# Reading a minibinder interface against a PIN domain protein

The target, a PIN domain-containing protein from unclassified Acidobacteriota: MADASGGARGGNLCHEIYGLAAISLWEVAKKVRLEKLLLPKDLPGWFADALAPTIEVLPMTAQVVTDAMRLPEFPNRDPADELIVASARVHKLILVTTDAKLKDYHHARVHYFKPALRAKRT

The starting minibinder, 79 residues long: MPRYSGQAIITPDDPEPVVFAPEDFSEAELDEVSDAINAAYEEALDADDASGVTDEGVRWFKAKDENGDTAVILFLPPQ

Backbone model:
């Protein structure tokens, strides 16, 4: 049985799936600072709303940072991508991504998918 | 229980979701993750609300990009 509410999420207890890479929060903040992303409220308030107590942020440990600097044959020079891939490698997770440059990166577990294509405001 | 978690920033020009899934997920389970991401994006674009949660548990937040077009930020917390 999945749970008391009748299986809202399927009761799989085999693995712990945690977190978002800490660098992802930096990416949001950076885009806001660069005016590439406009949020409906100030950044601290927005994070407080978005990160509710149930979200765990994976820290940028020395292990993650070291792995990021040693990624073999990494296809781009984006530090955020390096830290994200390293976080997945260190924590033995599959990275689910729309970044086509990572599609064939064989030194990490990557699941590539095409994002939904929706015409801008129709 | 938790199946996946992560954050995605989806803009018209640069959707780069960052979601982690367990190493033993099958292709079908990984497709469920990607389908949930795409479904949340579509729901957010159709909604009048500034934020919401899909039936799959994906939290979405609308923003604007530099061109004034809708951008969507997704949080896939443990279910």

The site centres on the target's strand from Ile94 to Thr97, which pairs with the binder's second strand. The binder's helix lies along the target's His111 to Arg118, while its later strands meet the target's Leu37, Trp46 and Ala50. All structures and outcomes here are a model's predictions, plausible but untested by experiment.

Each design is built on the current lead, initially the starting sequence, and compared with it.

## 1. E23D/A71S

What does a shorter acid do in a loop? The binder's Glu23 rests against the target's Lys92 and hydrogen-bonds through its backbone to Arg109; binder Ala71 grazes target Leu37.

The modelled interaction holds steady, so the lead stays. Asp23 trades those contacts for a salt bridge to target Arg109, perhaps an even exchange, and Ser71 remains peripheral.

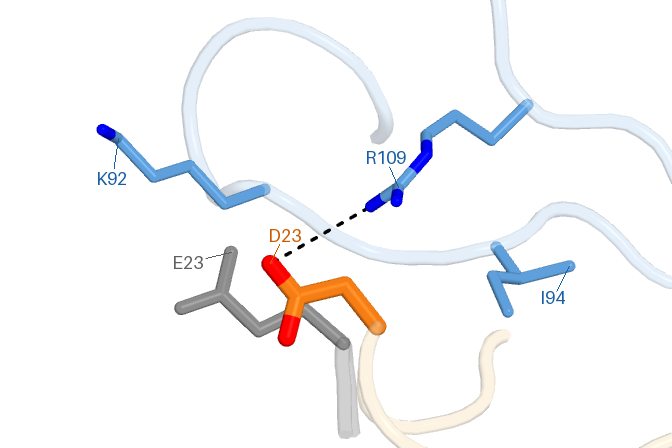
E23D beside the target's Lys92 and Arg109, with the old side chain gray, the new one orange and target residues blue. Throughout, dashed lines are the polar contacts of just the one model drawn; the text counts only contacts that most of the models share.

## 2. F25R/N38F

Can a ring stand in for an amide? The binder's Asn38 touches target Phe113 and Ala116 and hydrogen-bonds to the backbone of Lys114 and Ala116. Binder Phe25 only brushes target Ile94.

By the model, binding is about as likely, and neither substitution is kept. Phe38 lies against target Phe113 and Leu117, which may offset its lost hydrogen bonds and the helix's lost contacts with target Arg118. Arg25 stays marginal.

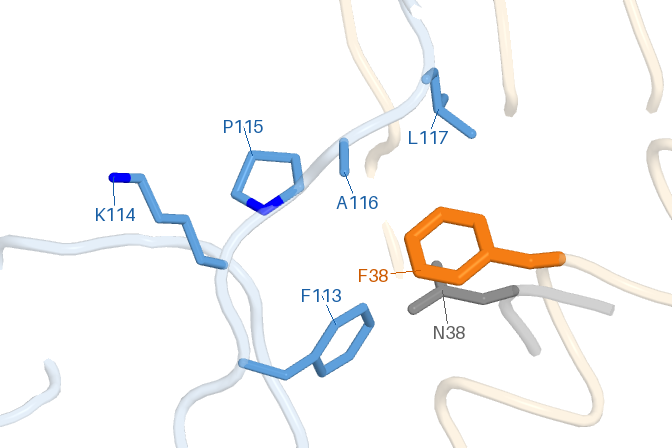
N38F with the target's Phe113, Ala116 and Leu117.

## 3. R3P/A71G

How much do fringe residues matter? The binder's Arg3 has no lasting partner, and its Ala71 hardly reaches target Leu37.

The modelled interaction is essentially unchanged, as is the lead. Neither new residue holds a contact, and binder Ile9 takes over from Ala63 and Ile73 against target Leu37.

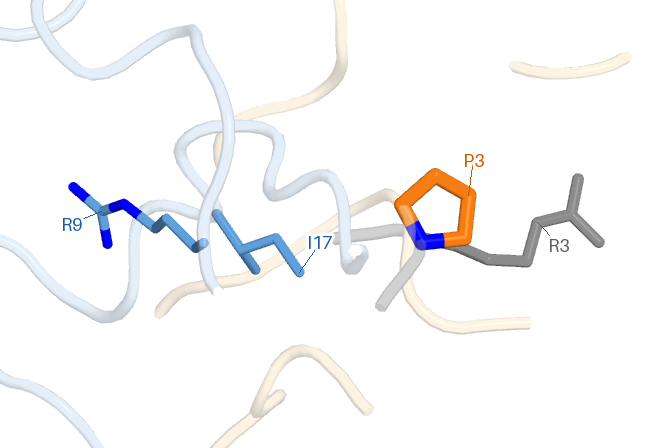
R3P near the target's Arg9 and Ile17.

## 4. F25K/P77F

What about moving an aromatic ring to another loop? The binder's Pro77 skims target Thr54 and Ile55, as its Phe25 skims Ile94.

This design is about as likely to bind, by the model, and is set aside. Phe77 settles on target Ile55 and Lys25 stays marginal, while some contacts with target Arg118 and Lys120 disappear, possibly cancelling any gain.

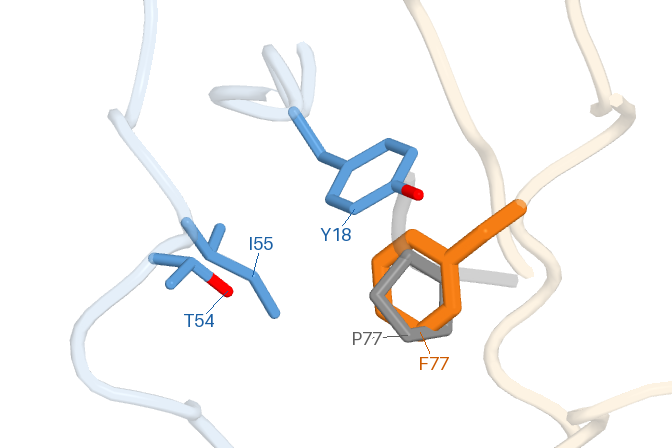
P77F beside the target's Thr54 and Ile55.

## 5. R59Q/F61W

How do hydrogen bonds trade against a larger ring? The binder's Arg59 bonds to the backbone of target Asp49 and Ala50, and its Phe61 sits on target Trp46 and Ala50.

The modelled interaction neither strengthens nor weakens, leaving the lead in place. Gln59 lets go, while Trp61 extends to target Asp49; the extra surface may compensate.

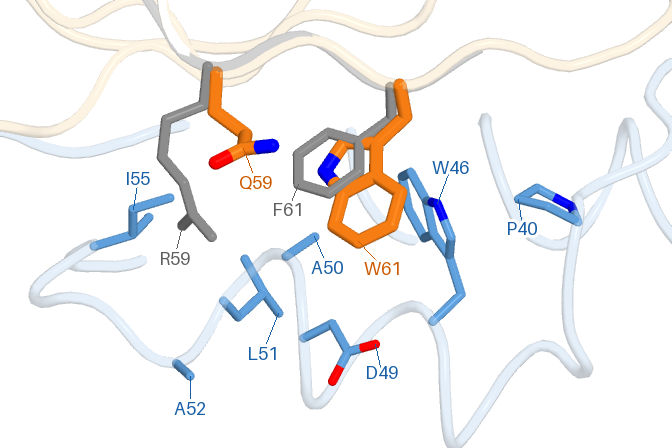
R59Q/F61W with the target's Trp46, Asp49 and Ala50.

## 6. E16R/A50L

What follows from reversing a charge? Neither Glu16 nor Ala50 of the binder has a consistent partner.

The modelled interaction gets stronger, and this design becomes the current lead. Arg16 forms salt bridges with target Glu27 and Asp81, while Leu50 just reaches target Pro40. Putting a base beside that acidic patch is the likelier cause, although the substitutions arrive together.

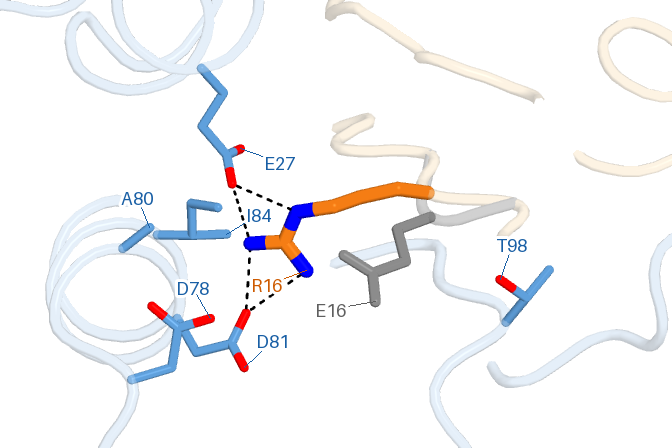
E16R with the target's Glu27 and Asp81.

## 7. Q7R/D31P

How does another arginine fare, alongside a proline? The binder's Gln7 touches target Leu20 and Ser24, bonding to the latter's backbone. Binder Asp31 hydrogen-bonds to target His111.

The design is far less likely to bind, by the model, and is dropped. Arg7 bonds to target Ser24 and forms a salt bridge with Glu27, but Pro31 scarcely meets target His111. Proline lacks a backbone NH and may distort the helix; Arg7 could also compete with Arg16 for the same acid.

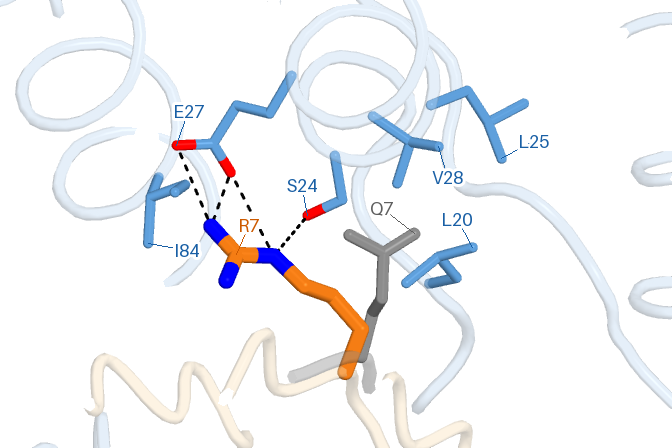
Q7R with the target's Leu20, Ser24 and Glu27.

## 8. R16W/F25E

Can bulk replace charge? The binder's Arg16 bridges target Glu27 and Asp81, while its Phe25 lies at the edge of target Ile94.

The modelled interaction weakens, so the lead stands. Trp16 merely grazes target Thr98, and Glu25 remains peripheral. The missing salt bridges probably account for the decline, supporting a role for positive charge at 16.

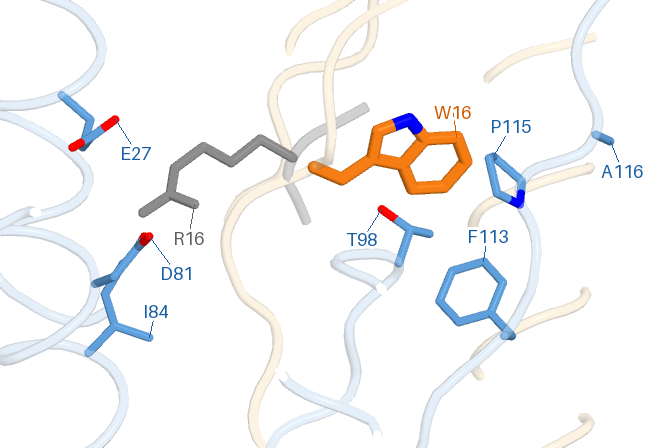
R16W among the target's Glu27, Asp81 and Thr98.

## 9. Q7I/P17T

What do two β-branched residues do in strands? The binder's Gln7 contacts target Leu20 and Ser24, and its Pro17 rests on target Thr97, Thr98 and Phe113.

Binding becomes more likely, by the model, and both substitutions enter the lead. Thr17 adds a backbone hydrogen bond to target Thr97 and still touches Phe113. Ile7 only skims target Leu20, Ser24 and Val28. Replacing proline frees a backbone NH and may extend the strand pairing, though either substitution could contribute.

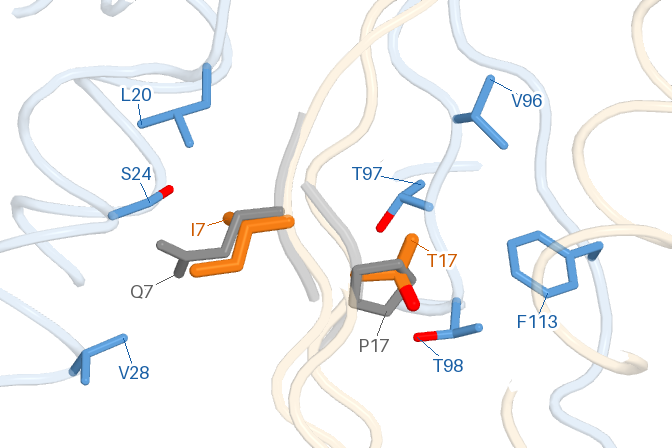
Q7I/P17T with the target's Leu20, Ser24, Thr97 and Phe113.

## 10. L30K/L45M

Must these helix positions be leucine? The binder's Leu30 lies against target Ile94 and His111, and its Leu45 against target Arg118.

Little changes in the modelled interaction, and the lead is retained. Both replacements keep those partners, probably through their long carbon chains. Lys30 gains a backbone hydrogen bond to target His111 as binder Asp31 loses its own bond there.

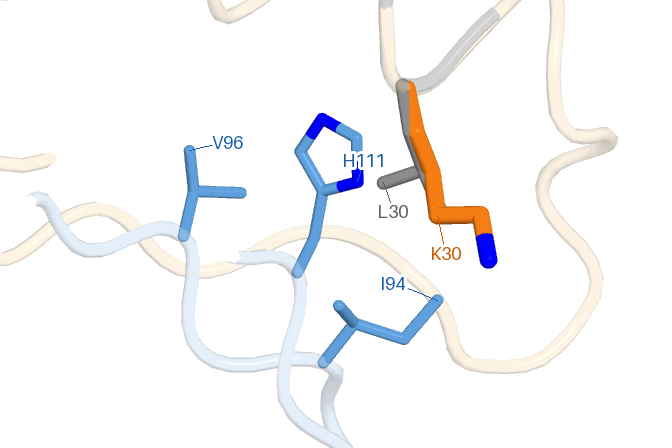
L30K beside the target's Ile94 and His111.

## 11. R3L/F20M/K62W

Does the shape of a hydrophobic side chain matter? The binder's Phe20 nestles among target Ala21, Leu58, Ile84, Ala88, Leu93 and Leu95. Binder Arg3 now contacts target Glu16 and Tyr18, and binder Lys62 brushes target Pro40.

The modelled interaction gets weaker, and all three are discarded. Met20 no longer reaches target Ala21 or Leu58, Leu3 touches target Tyr18 without a hydrogen bond, and Trp62 adds little. A less completely filled pocket is a plausible cause, but is not isolated.

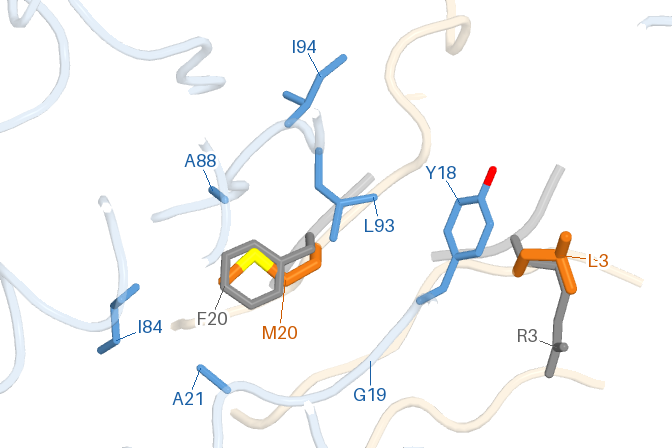
R3L/F20M with the target's Tyr18, Ile84, Ala88 and Leu93.

## 12. L30N/K64L

What if two positions swap polar and nonpolar character? The binder's Leu30 covers target Ile94 and His111; its Lys64 pairs backbones with target Leu38.

By the model, the chance of binding barely moves, and the lead is unchanged. Asn30 leaves target Ile94 and hydrogen-bonds to His111, while binder Asp31 loses that bond. Leu64 preserves the backbone pairing, which presumably depends little on the side chain.

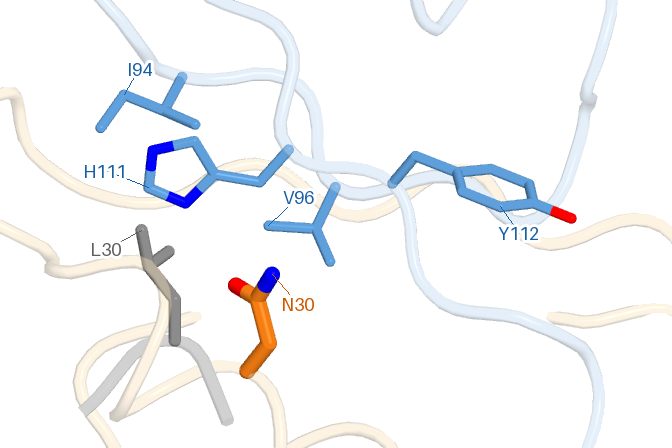
L30N with the target's Ile94 and His111.

## 13. A21V/D46E

How do slightly larger side chains fit? The binder's Ala21 pairs backbones with target Ile94, and its Asp46 forms a salt bridge with target Arg118.

This design is less likely to bind, by the model, and is not kept. Val21 retains the pairing and adds contact with target Ile94 and Val96, but Glu46 finds no partner and binder Asp31 releases target His111. The lost salt bridge or crowding by valine could be responsible.

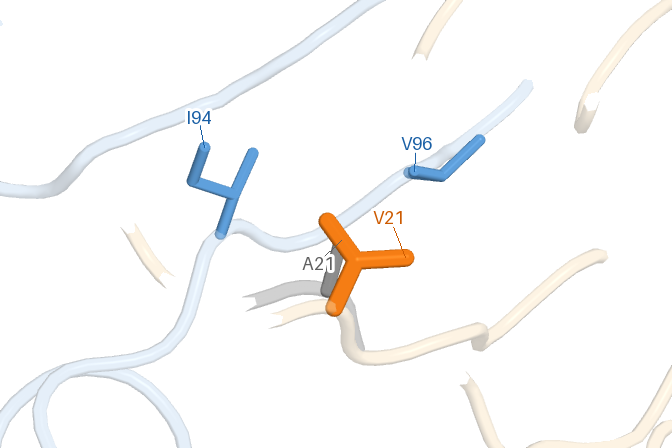
A21V against the target's Ile94 and Val96.

## 14. I10V/T11S/A71L

What comes of resizing three marginal residues? The binder's Ile10 and Thr11 graze target Leu117, and its Ala71 grazes target Leu37.

The modelled interaction stays level, so the lead carries on. Val10 and Ser11 remain marginal. Leu71 meets target Leu37 more fully, perhaps balanced by contacts lost at binder Ile9 and Pro15.

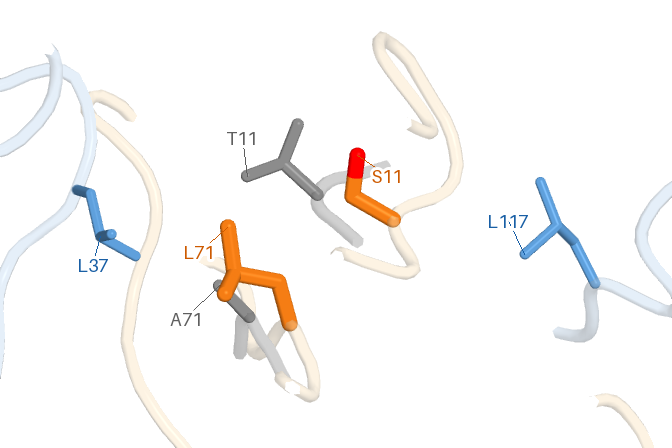
T11S/A71L with the target's Leu117 and Leu37.

## 15. E32A/N38Q/A44G

What does a longer amide do, with two trimmed helix residues? The binder's Asn38 touches target Phe113 and bonds to the backbone of Lys114 and Ala116. Binder Glu32 and Ala44 have no regular partners.

A stronger modelled interaction makes this the current lead. Gln38 keeps only target Ala116, and Ala32 and Gly44 stay out of contact, so the local contacts do not explain the gain. A small shift may help, since binder Pro15 and Thr17 gain contacts with target Thr98.

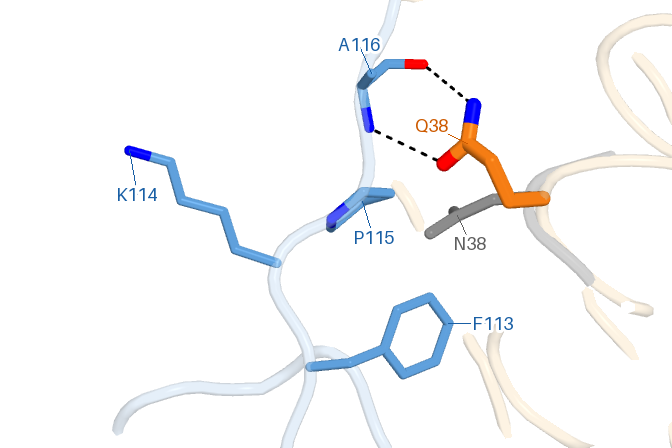
N38Q along the target's Phe113 to Ala116.

## 16. F25I/A63I

How does isoleucine suit these two sites? The binder's Ala63 sits against target Leu37 and Leu39, and its Phe25 brushes target Ile94.

Binding is less likely, by the model, and the lead remains. Both isoleucines keep the same partners, but binder Thr17 leaves target Phe113 and binder Asp31 leaves His111. Extra bulk at 63 might displace the binder, though the contacts do not settle this.

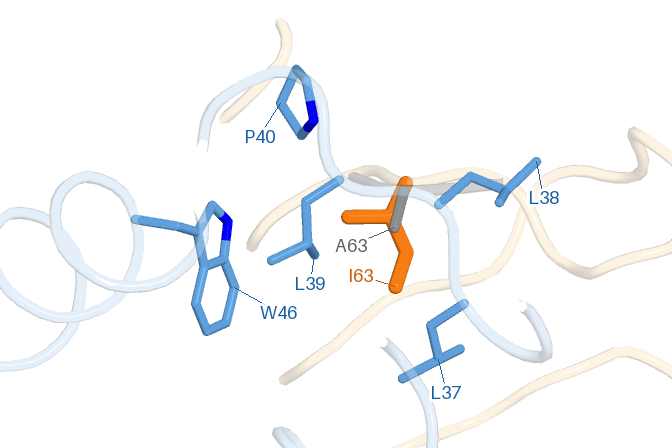
A63I beside the target's Leu37 and Leu39.

## 17. A71K/I73L

Are isoleucine and leucine interchangeable here? The binder's Ile73 rests on target Leu37 and Trp46, with binder Ala71 at the edge of Leu37.

The modelled interaction weakens, and the pair is dropped. Leu73 reaches target Val28 and Lys71 meets target Leu37, while binder Ile9 loses both. The new side chains may displace a neighbour, or lysine's charge may suit this oily patch poorly.

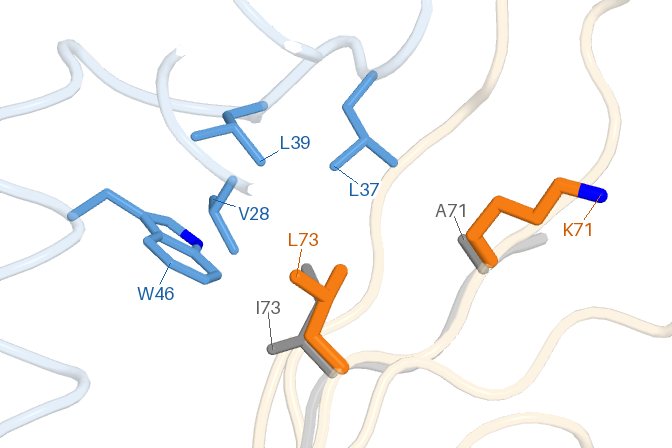
A71K/I73L with the target's Val28, Leu37 and Trp46.

## 18. P15Y/A21V

What happens when both ends of the pairing strand grow? The binder's Pro15 touches target Thr98, Pro115 and Leu117, with a backbone hydrogen bond to Thr98. Binder Ala21 pairs with target Ile94.

By the model, this design is less likely to bind, so the lead holds. Tyr15 keeps its neighbours but loses the hydrogen bond. Val21 again meets target Ile94 and Val96, and binder Asp31 again releases target His111. The repeat casts suspicion on valine, although it never appears alone.

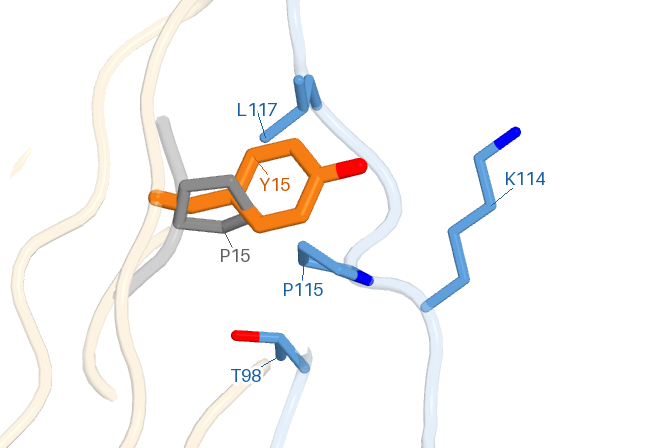
P15Y with the target's Thr98, Pro115 and Leu117.

## 19. D31R/I73F

How do a reversed charge and an added ring combine? The binder's Asp31 bonds to target His111, and its Ile73 lies on target Leu37 and Trp46.

The modelled interaction gets weaker, and neither substitution is retained. Arg31 scarcely reaches target His111. Phe73 spreads onto target Val28 and Leu39, while binder Ile9 loses target Val28 and Lys31. Crowding is plausible, as with Leu73. Losing the histidine bond may contribute, though designs 10 and 12 tolerate that while bonding through position 30.

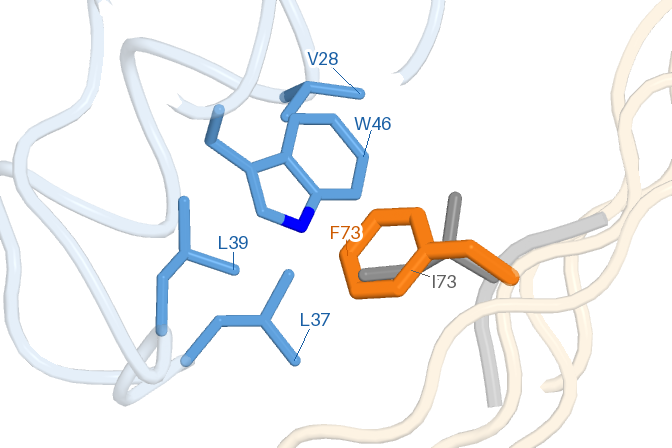
I73F among the target's Val28, Leu37, Leu39 and Trp46.

## What this target wants

The best design overall is design 15, carrying Q7I/E16R/P17T/E32A/N38Q/A44G/A50L. By the model, it is far more likely to bind than the starting sequence, and its predicted interface is confident.

Its sequence: MPRYSGIAIITPDDPRTVVFAPEDFSEAELDAVSDAIQAAYEEGLDADDLSGVTDEGVRWFKAKDENGDTAVILFLPPQ

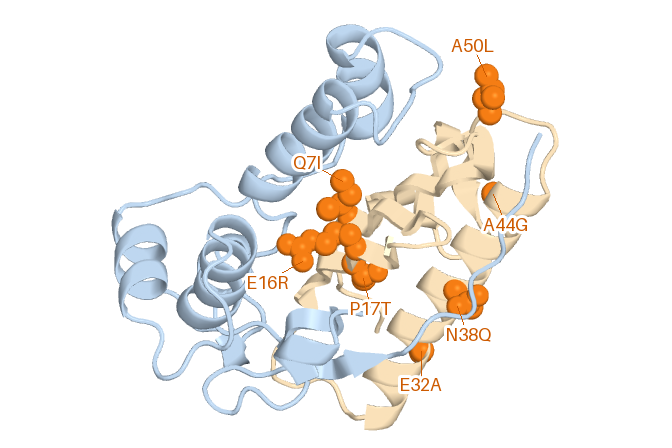
The final complex, with the target pale blue, the binder pale orange and side chains that differ from the start as orange spheres.

The predictions favor a binder strand whose Val19 and Ala21 pair with target Val96 and Ile94, with Phe20 filling the adjacent hydrophobic pocket. On that strand they favor threonine at 17, beside target Thr97 and Thr98, and a positive side chain at 16, which in the final complex bridges target Glu27, Asp81 and Asp99.

Around this core, the favored binder has Ile9, Ala63, Ile73, Phe61 and Phe75 covering the nonpolar surface around target Val28, Leu37 and Trp46. Its helix offers a hydrogen bond to target His111, an amide at 38 for the target backbone, and Asp46 for target Arg118 and Lys120. Binder positions 30 and 64 appear tolerant, as does 71 among uncharged residues.

The predictions argue against removing the charge at 16, putting proline in the helix at 31, enlarging 21 or 63, and reshaping 20 or 73. Each warning comes from combined substitutions and remains an inference. Throughout, an added contact deserves a second look at what its neighbours lose.